The target here is a DUF1488 domain-containing protein from *Shewanella*, and the sequence may be one domain of it. The binder is a nanobody, a single antibody domain of 118 residues. Everything below is computed: nobody has made or tested any of these proteins, so the structures and the binding effects are all predictions.

Target sequence: MNQSVIFGDSCQWDTDRSSVHFVAQQQGMTIDCYINLAALLALSGLEEAQPQQVIALFEQFRFDIEDRAQELIDQEAVDEQGCLVINSI

Starting nanobody: QVQLVESGGGLVQAGGSLRLSCAASRSTSIPILMGWYRQAPGKQRELVADIYDRGSTNYADSVKGRFTIARDNAKNTAYLQMNSLKPEDTAVYYCNALLYDGSFVSLWGQGTQVTVSS

A model of the two together, with the target as the first chain:
Amino acid sequence: MNQSVIFGDSCQWDTDRSSVHFVAQQQGMTIDCYINLAALLALSGLEEAQPQQVIALFEQFRFDIEDRAQELIDQEAVDEQGCLVINSI
Amino acid sequence: QVQLVESGGGLVQAGGSLRLSCAASRSTSIPILMGWYRQAPGKQRELVADIYDRGSTNYADSVKGRFTIARDNAKNTAYLQMNSLKPEDTAVYYCNALLYDGSFVSLWGQGTQVTVSS
Repeated sequence: MNQSVIFGDSCQWDTDRSSVHFVAQQQGMTIDCYINLAALLALSGLEEAQPQQVIALFEQFRFDIEDRAQELIDQEAVDEQGCLVINSI
Repeated sequence: QVQLVESGGGLVQAGGSLRLSCAASRSTSIPILMGWYRQAPGKQRELVADIYDRGSTNYADSVKGRFTIARDNAKNTAYLQMNSLKPEDTAVYYCNALLYDGSFVSLWGQGTQVTVSS
């Protein structure tokens, strides 16, 4: 049985992962979610972005990104650290 | 202008091995991240493996223990050793490199076919 997933409003750049980090909750459990920059650029139709544009690009496509994250959570596709990583394009 | 030069790939029987290479030609900086995505017909392009300039790696669950990614920063080249190949690994494999030179630039190779026969 799939449970409701709720996404938080915050997001931030994670330099070590070259990804934007955002948070989901399911059944009171926090799921750390990441979309890598290659996937974000591809979703945005861009090949290049300035560092200061990255968060704005995430926010512009947030609903699409959260929809994809929801699909992956429903498939139980978290990694060994319990993190969800969006790497498909 | 930076270009990705891919080599390797081809046809192999199940259980066999292949090695892919990808060099960031004419790059003046070390790519932050190099790796491979693959795309089978009718599917999205999915990450196979990548490796950061400092050496940390990520692998798709489906290839863990079978594929190994490495890089040579002096040559701006990444290598993907693919062992114990399965028919499910059949796809076009695309090299990807993330560069930073005041802006982020994501570059893609032309892709190379890997076909694993039963």

Residues are numbered sequentially along each chain shown, not by an antibody scheme.

In the starting model, the nanobody leans on the target with its third CDR loop and one face of its framework. At the centre of the loop, the binder's Phe104 sits among the target's Trp13, Leu37, Pro51 and Val54, while Leu98 rests against Leu37 and Tyr100 against Pro51. Around this greasy patch the surface turns polar. Ser103 hydrogen-bonds to the target's Glu48 and also touches Gln50, and Val105 lies against Glu48. The backbones of Phe104 and Ser106 pair with those of the target's Ala49 and Glu47. In the second CDR, Tyr52 reaches Arg17. On the framework side, Tyr37, Arg45, Leu47 and Trp108 meet the target's tail, around Asn87 and Ile89, and Tyr37 also hydrogen-bonds to Asn36. This design is the first "current lead", and each mutant is compared with whichever lead stands at the time.

Can leucine stand in for both loop aromatics? The mutant Y100L/F104L changes the tyrosine beside the target's Pro51 and the phenylalanine among Trp13, Leu37, Pro51 and Val54.

Result: predicted binding is far weaker, and the current lead stays. The model gives no reliable placement, so there are no new contacts to read. Leucine is greasy but has no aromatic ring, which may matter here, though the pair cannot show which mutation does the harm.

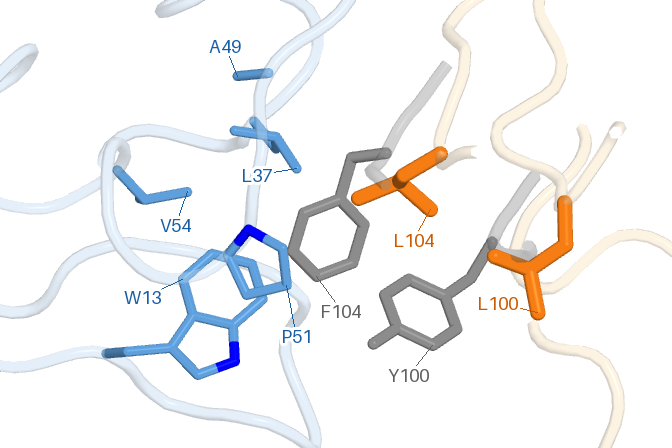
Y100L/F104L laid onto the earlier design's pose, with the old side chains in gray, the new ones in orange, and the target's Trp13, Leu37, Ala49, Pro51 and Val54 in blue. Each close-up shows one of several predicted models, with close polar atoms joined by dashes; the text goes by what most predictions agree on, which may be fewer bonds.

What if the loop is altered at both ends? L98V/S106D trims the leucine that lies against the target's Leu37 and puts an acid at Ser106, whose backbone pairs with that of Glu47.

Result: the mutant scores far below the current lead, which is kept. Its pose is too uncertain to show what replaces the old contacts. A smaller greasy side chain and an added negative charge near Glu47 are both plausible causes, and this mutant cannot separate them.

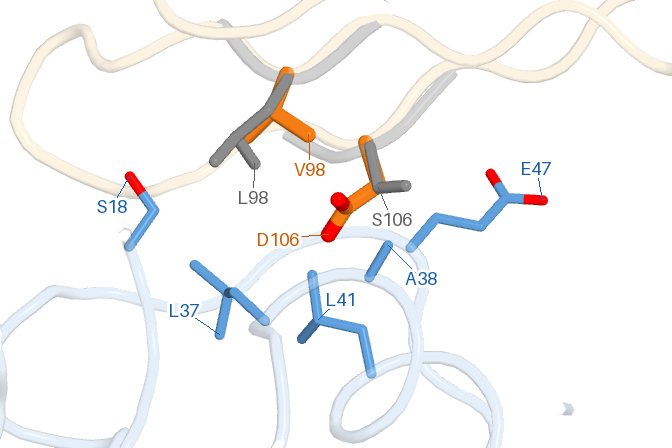
L98V/S106D laid onto the earlier design's pose, near the target's Ser18, Leu37, Ala38, Leu41 and Glu47.

How does valine at position 98 do by itself? L98V shortens the side chain touching the target's Leu37 and leaves Ser106 alone.

Result: the mutation is predicted to be strongly damaging, so the lead does not change. Once more the model cannot place the binder with confidence. Valine is as greasy as leucine but smaller, so it probably fills less of the space beside Leu37.

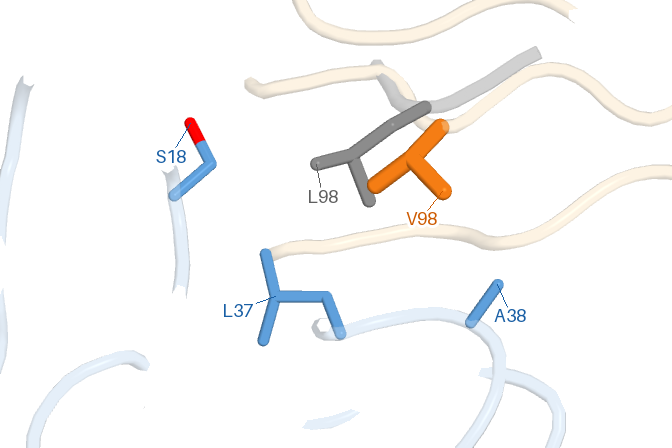
L98V, with the target's Ser18, Leu37 and Ala38.

Does Tyr100 tolerate proline? Y100P replaces the ring resting on the target's Pro51 with a small, rigid residue.

Result: Y100P is predicted to impair binding severely, and Tyr100 stays. No trustworthy new contacts emerge. Like leucine in the earlier double mutant, proline lacks an aromatic ring to set against Pro51, and its rigidity may also disturb the loop.

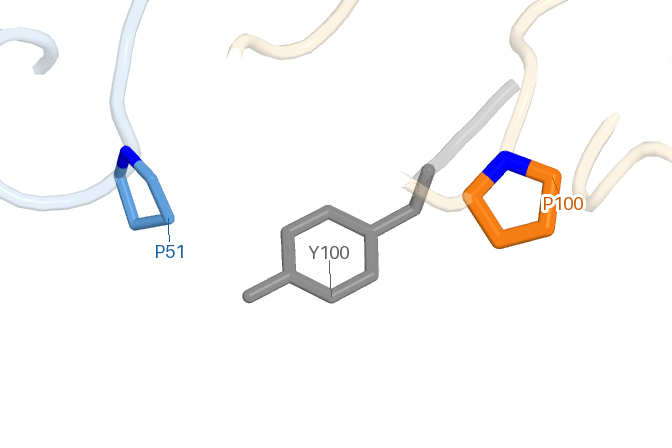
Y100P laid onto the earlier design's pose, beside the target's Pro51.

What does a large aromatic do at position 105? V105Y swaps a compact valine, lying against the target's Glu48, for tyrosine.

Result: predicted binding falls by a wide margin, and valine remains in the lead. The modelled interface is no longer dependable. Tyrosine brings bulk but no charge to answer the glutamate, which may be a poor exchange.

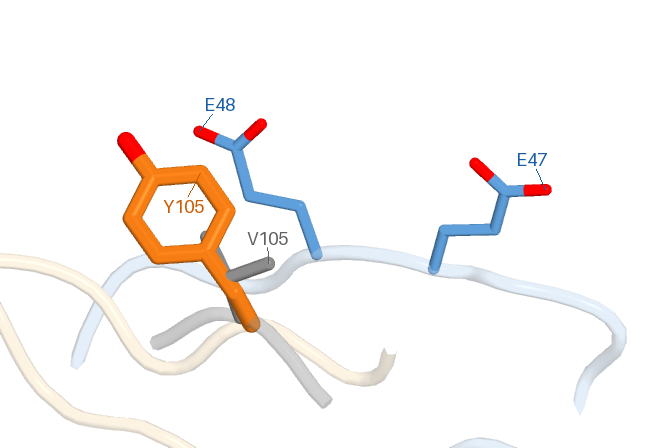
V105Y, near the target's Glu47 and Glu48.

Could Asn96, at the start of the loop, do more? It makes only slight contact with the target's Ala38, and N96Y puts a much larger aromatic side chain there.

Result: the mutant scores below the current lead and is not carried forward. The model does not settle on a pose, so any contact by Tyr96 is unknown. Crowding is the likeliest reason, since tyrosine is far bigger than asparagine.

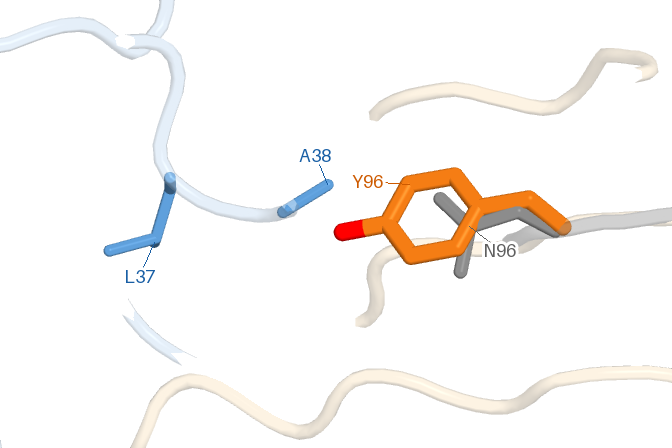
N96Y, with the target's Leu37 and Ala38.

Is a bigger ring better at the centre of the loop? F104W keeps an aromatic side chain among the target's Trp13, Leu37, Pro51 and Val54, but a larger one. The residue's hydrogen bond with Ala49 runs backbone to backbone.

Result: the mutation is predicted to be highly deleterious, and Phe104 is retained. The new placement cannot be relied on. Tryptophan has the aromatic character but may simply be too large for the space phenylalanine fills.

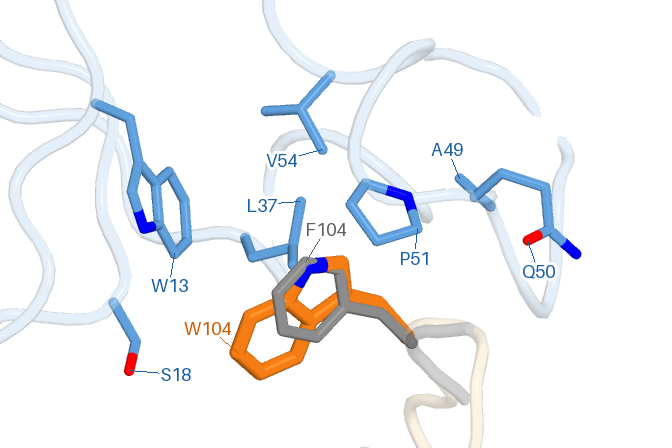
F104W, surrounded by the target's Trp13, Ser18, Leu37, Ala49, Gln50, Pro51 and Val54.

And a flexible, greasy chain in the same place? F104M gives up the ring but keeps a fairly long hydrophobic side chain facing the same four target residues.

Result: predicted binding is weaker, so the lead stands. No firm set of contacts replaces the old one. Methionine is greasy enough, which suggests that the flat, stiff ring of phenylalanine is part of what suits this patch.

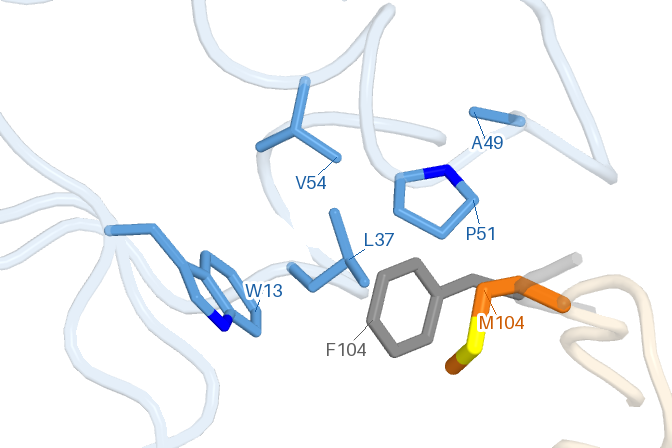
F104M laid onto the earlier design's pose, with the target's Trp13, Leu37, Ala49, Pro51 and Val54.

What if one mutation falls in the second CDR and another in the third? In Y52D/S106P, the tyrosine whose side chain hydrogen-bonds to the backbone of the target's Arg17 becomes an acid, and the serine whose backbone pairs with Glu47 becomes proline.

Result: the mutant is predicted to be damaging, and neither mutation is kept. The model offers no settled interface. Proline lacks the backbone N–H that other residues have, which could upset the pairing near Glu47, but the share of each mutation is unknown.

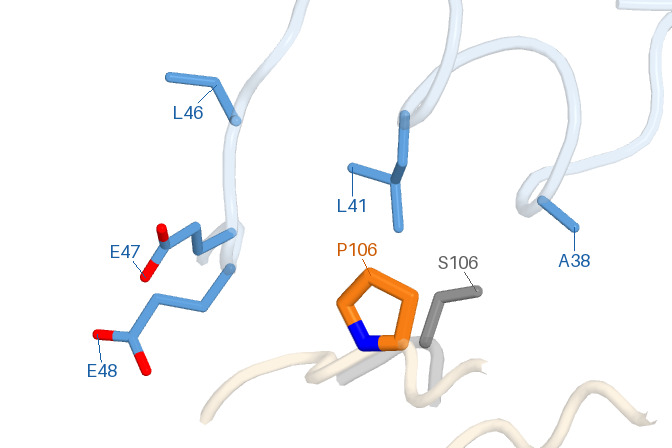
The S106P half of Y52D/S106P, near the target's Ala38, Leu41, Leu46, Glu47 and Glu48.

Would a positive charge suit position 106, next to the target's Glu47? S106R tries it, replacing a small serine that makes its listed contact through its backbone.

Result: the mutant scores far below the current lead, and serine stays. The binder's position becomes unclear in the model. Opposite charges alone evidently do not rescue the mutation; arginine's length may be too much for this spot.

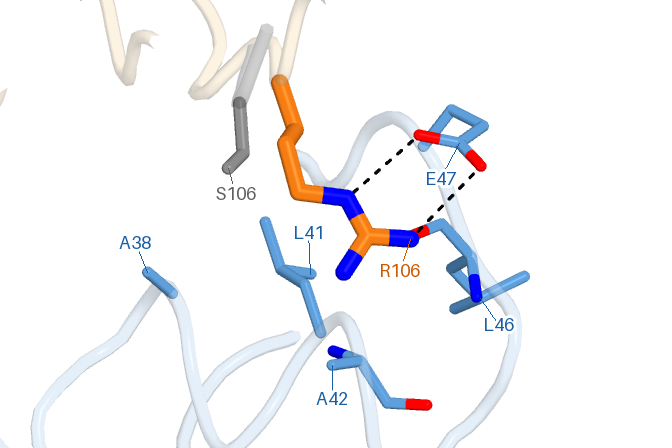
S106R, with the target's Ala38, Leu41, Ala42, Leu46 and Glu47.

What about a smaller side chain with the opposite charge? S106D places an acid near the target's Glu47, this time without any change at Leu98.

Result: predicted binding is weaker, and the lead is unchanged. There is no dependable pose to compare. Two negative charges close together would be expected to repel, which fits the loss.

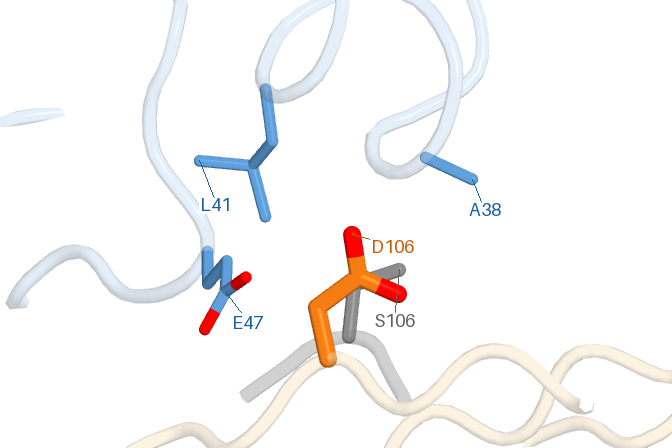
S106D laid onto the earlier design's pose, beside the target's Ala38, Leu41 and Glu47.

Does position 106 need a side chain at all? S106G removes it, leaving only the backbone that pairs with Glu47.

Result: the mutation is predicted to impair binding badly, so Ser106 is kept. The modelled placement is again unreliable. The old contact is made by the backbone, so it does not explain the loss directly; glycine's extra flexibility may loosen the loop.

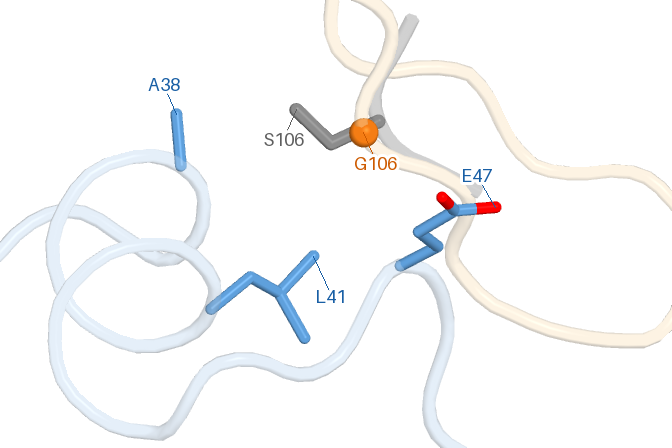
S106G, with the target's Ala38, Leu41 and Glu47.

Can Ser103 take one more methyl group? S103T keeps the hydroxyl at a position that hydrogen-bonds to the target's Glu48 and touches Gln50.

Result: S103T is predicted to be beneficial, and it becomes the current lead. Thr103 now hydrogen-bonds to Gln50 and lies against Glu48 and Ala49, while neighbouring Val105 loses its firm contact with Glu48. The added methyl probably gives more surface to bury while the hydroxyl keeps its polar role.

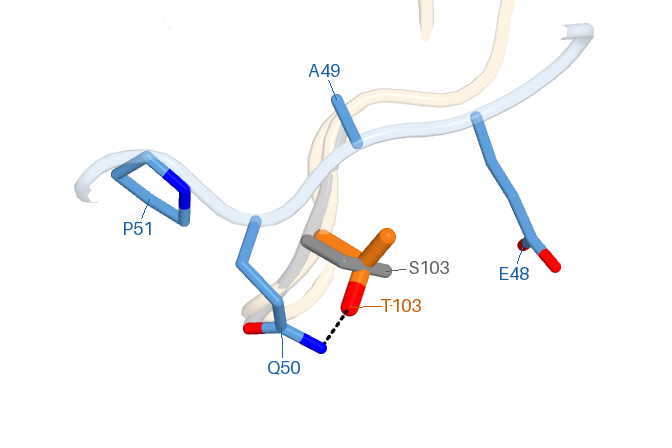
S103T, with the target's Glu48, Ala49, Gln50 and Pro51.

Is there room for a side chain at Gly102? The glycine only grazes the target's Gln50 and Pro51, and G102N adds a modest polar group to the new lead.

Result: the mutation is predicted to be neutral, and the lead keeps its glycine. Asn102 grazes the same two residues just as lightly. With the contacts unchanged, a flat outcome is unsurprising.

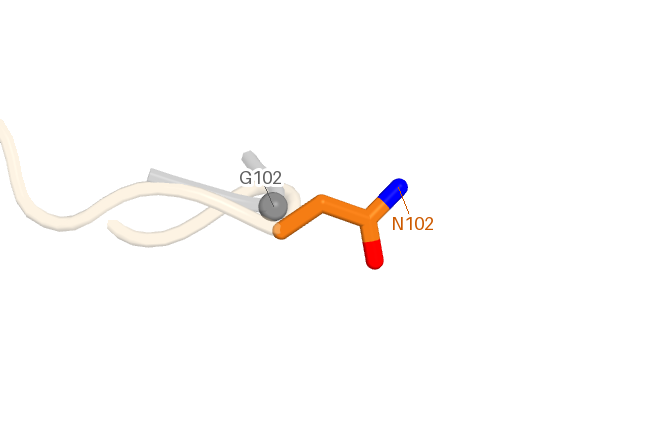
G102N, where no target residue is close enough to be drawn.

What does arginine do at position 105? In the current lead Val105 has only light contact with the target's Glu47 and Glu48, and V105R gives it a long, positively charged side chain.

Result: predicted binding is stronger, and V105R joins S103T in the lead. Arg105 lies firmly against Glu48, although Thr103 gives up its contact with Ala49. Positive charge beside two acids is the likely advantage, and one that tyrosine could not supply.

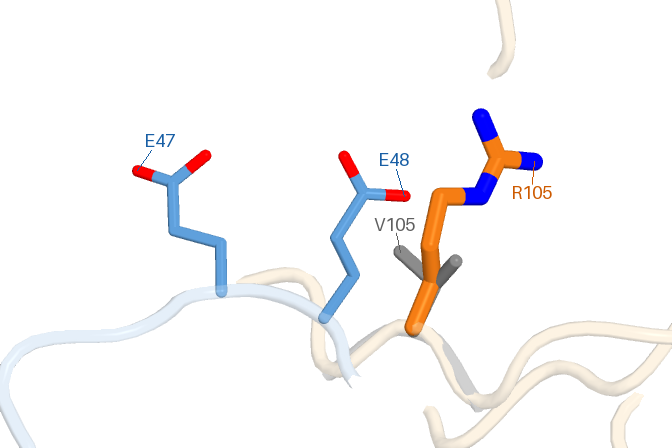
V105R, beside the target's Glu47 and Glu48.

What follows from changing two residues outside the third CDR? In S29V/Y52S, Ser29 has no steady contact with the target, whereas Tyr52 touches Arg17 and hydrogen-bonds to its backbone.

Result: the mutant scores above the current lead, and both mutations are carried forward. Yet neither Val29 nor Ser52 makes a steady contact, and the link to Arg17 is gone. The contacts do not explain the gain, and the credit cannot be divided.

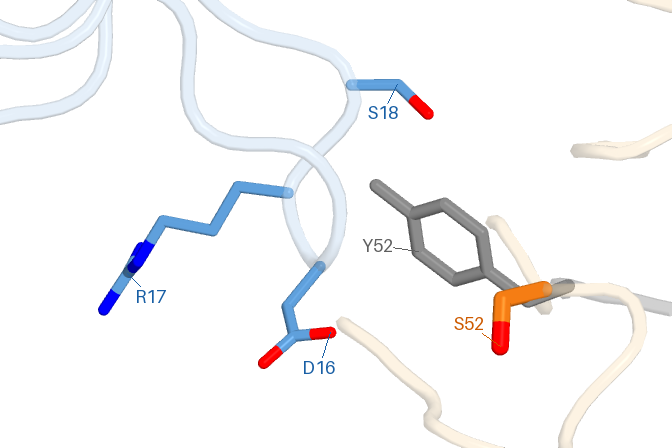
The Y52S half of S29V/Y52S, near the target's Asp16, Arg17 and Ser18.

Can Gly102 carry a long, charged side chain? G102R sets arginine where glycine only grazes the target's Gln50 and Pro51.

Result: the mutation is predicted to be very damaging, and glycine stays. The binder shifts to a different pose, in which Arg102 has no steady contact with the target. Arginine is much larger than the asparagine tolerated here, so bulk is a reasonable suspect.

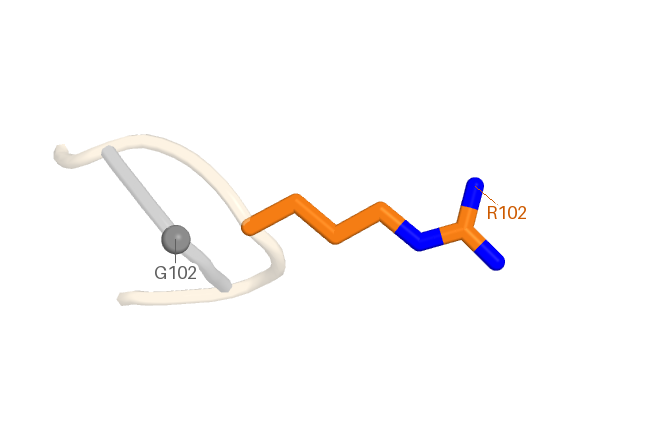
G102R, with the old binder laid onto the new pose; no target residue is close enough to be drawn.

And what about acids? D50E/G102E lengthens an acidic side chain that has no steady target contact and puts a glutamate at the lightly touching Gly102.

Result: predicted binding is far weaker, and the lead is unchanged. The model finds no placement worth trusting. A new negative charge not far from the target's Glu47 and Glu48 may be unwelcome, but D50E could contribute too.

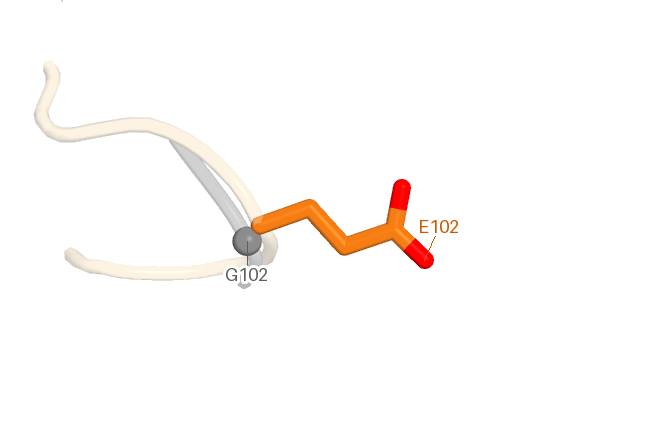
The G102E half of D50E/G102E, where no target residue is close enough to be drawn.

The best design overall is therefore the starting nanobody with S103T, V105R, S29V and Y52S, and its predicted binding is far stronger than the start's.

Final nanobody: QVQLVESGGGLVQAGGSLRLSCAASRSTVIPILMGWYRQAPGKQRELVADISDRGSTNYADSVKGRFTIARDNAKNTAYLQMNSLKPEDTAVYYCNALLYDGTFRSLWGQGTQVTVSS

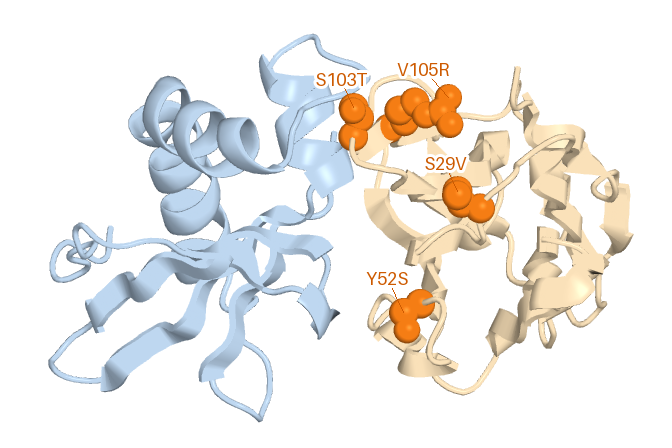
The whole final complex, with the target in pale blue, the binder in pale orange, and the side chains that differ from the start as orange spheres.

The model of this final complex is a confident one. The greasy centre and the backbone pairings of the loop are intact. Two contacts absent from the starting interface also appear, both from residues that were never mutated: the binder's Arg54 forms a salt bridge with the target's Asp16, and Gln44 hydrogen-bonds to Arg68.

So what does this target want from a binder? Above all, the predictions favor a well-fitted greasy centre. Position 104 calls for phenylalanine: tryptophan and methionine each score lower, as does leucine in a double mutant. Position 98 favors leucine over the smaller valine. Position 100 favors tyrosine against Pro51; proline fails there, and leucine fails in company with F104L.

Around that centre, polarity and charge matter more. Position 103 does well with threonine, which is small and carries a hydroxyl. Position 105, facing Glu47 and Glu48, favors a positive arginine over valine, and valine over tyrosine. That preference does not extend to position 106, where serine is predicted to beat arginine, aspartate and glycine, with proline also failing in a pair. Position 102 is best kept small: asparagine is tolerated, arginine is not, and glutamate fails alongside D50E. Tyrosine at position 96 is also best avoided.

Along the framework, Tyr37, Arg45, Leu47 and Trp108 hold the target's tail in both the starting and final models, but none was mutated, so their importance is untested even in prediction. The gain from S29V/Y52S suggests that the contact with Arg17 is dispensable, without saying which mutation helps.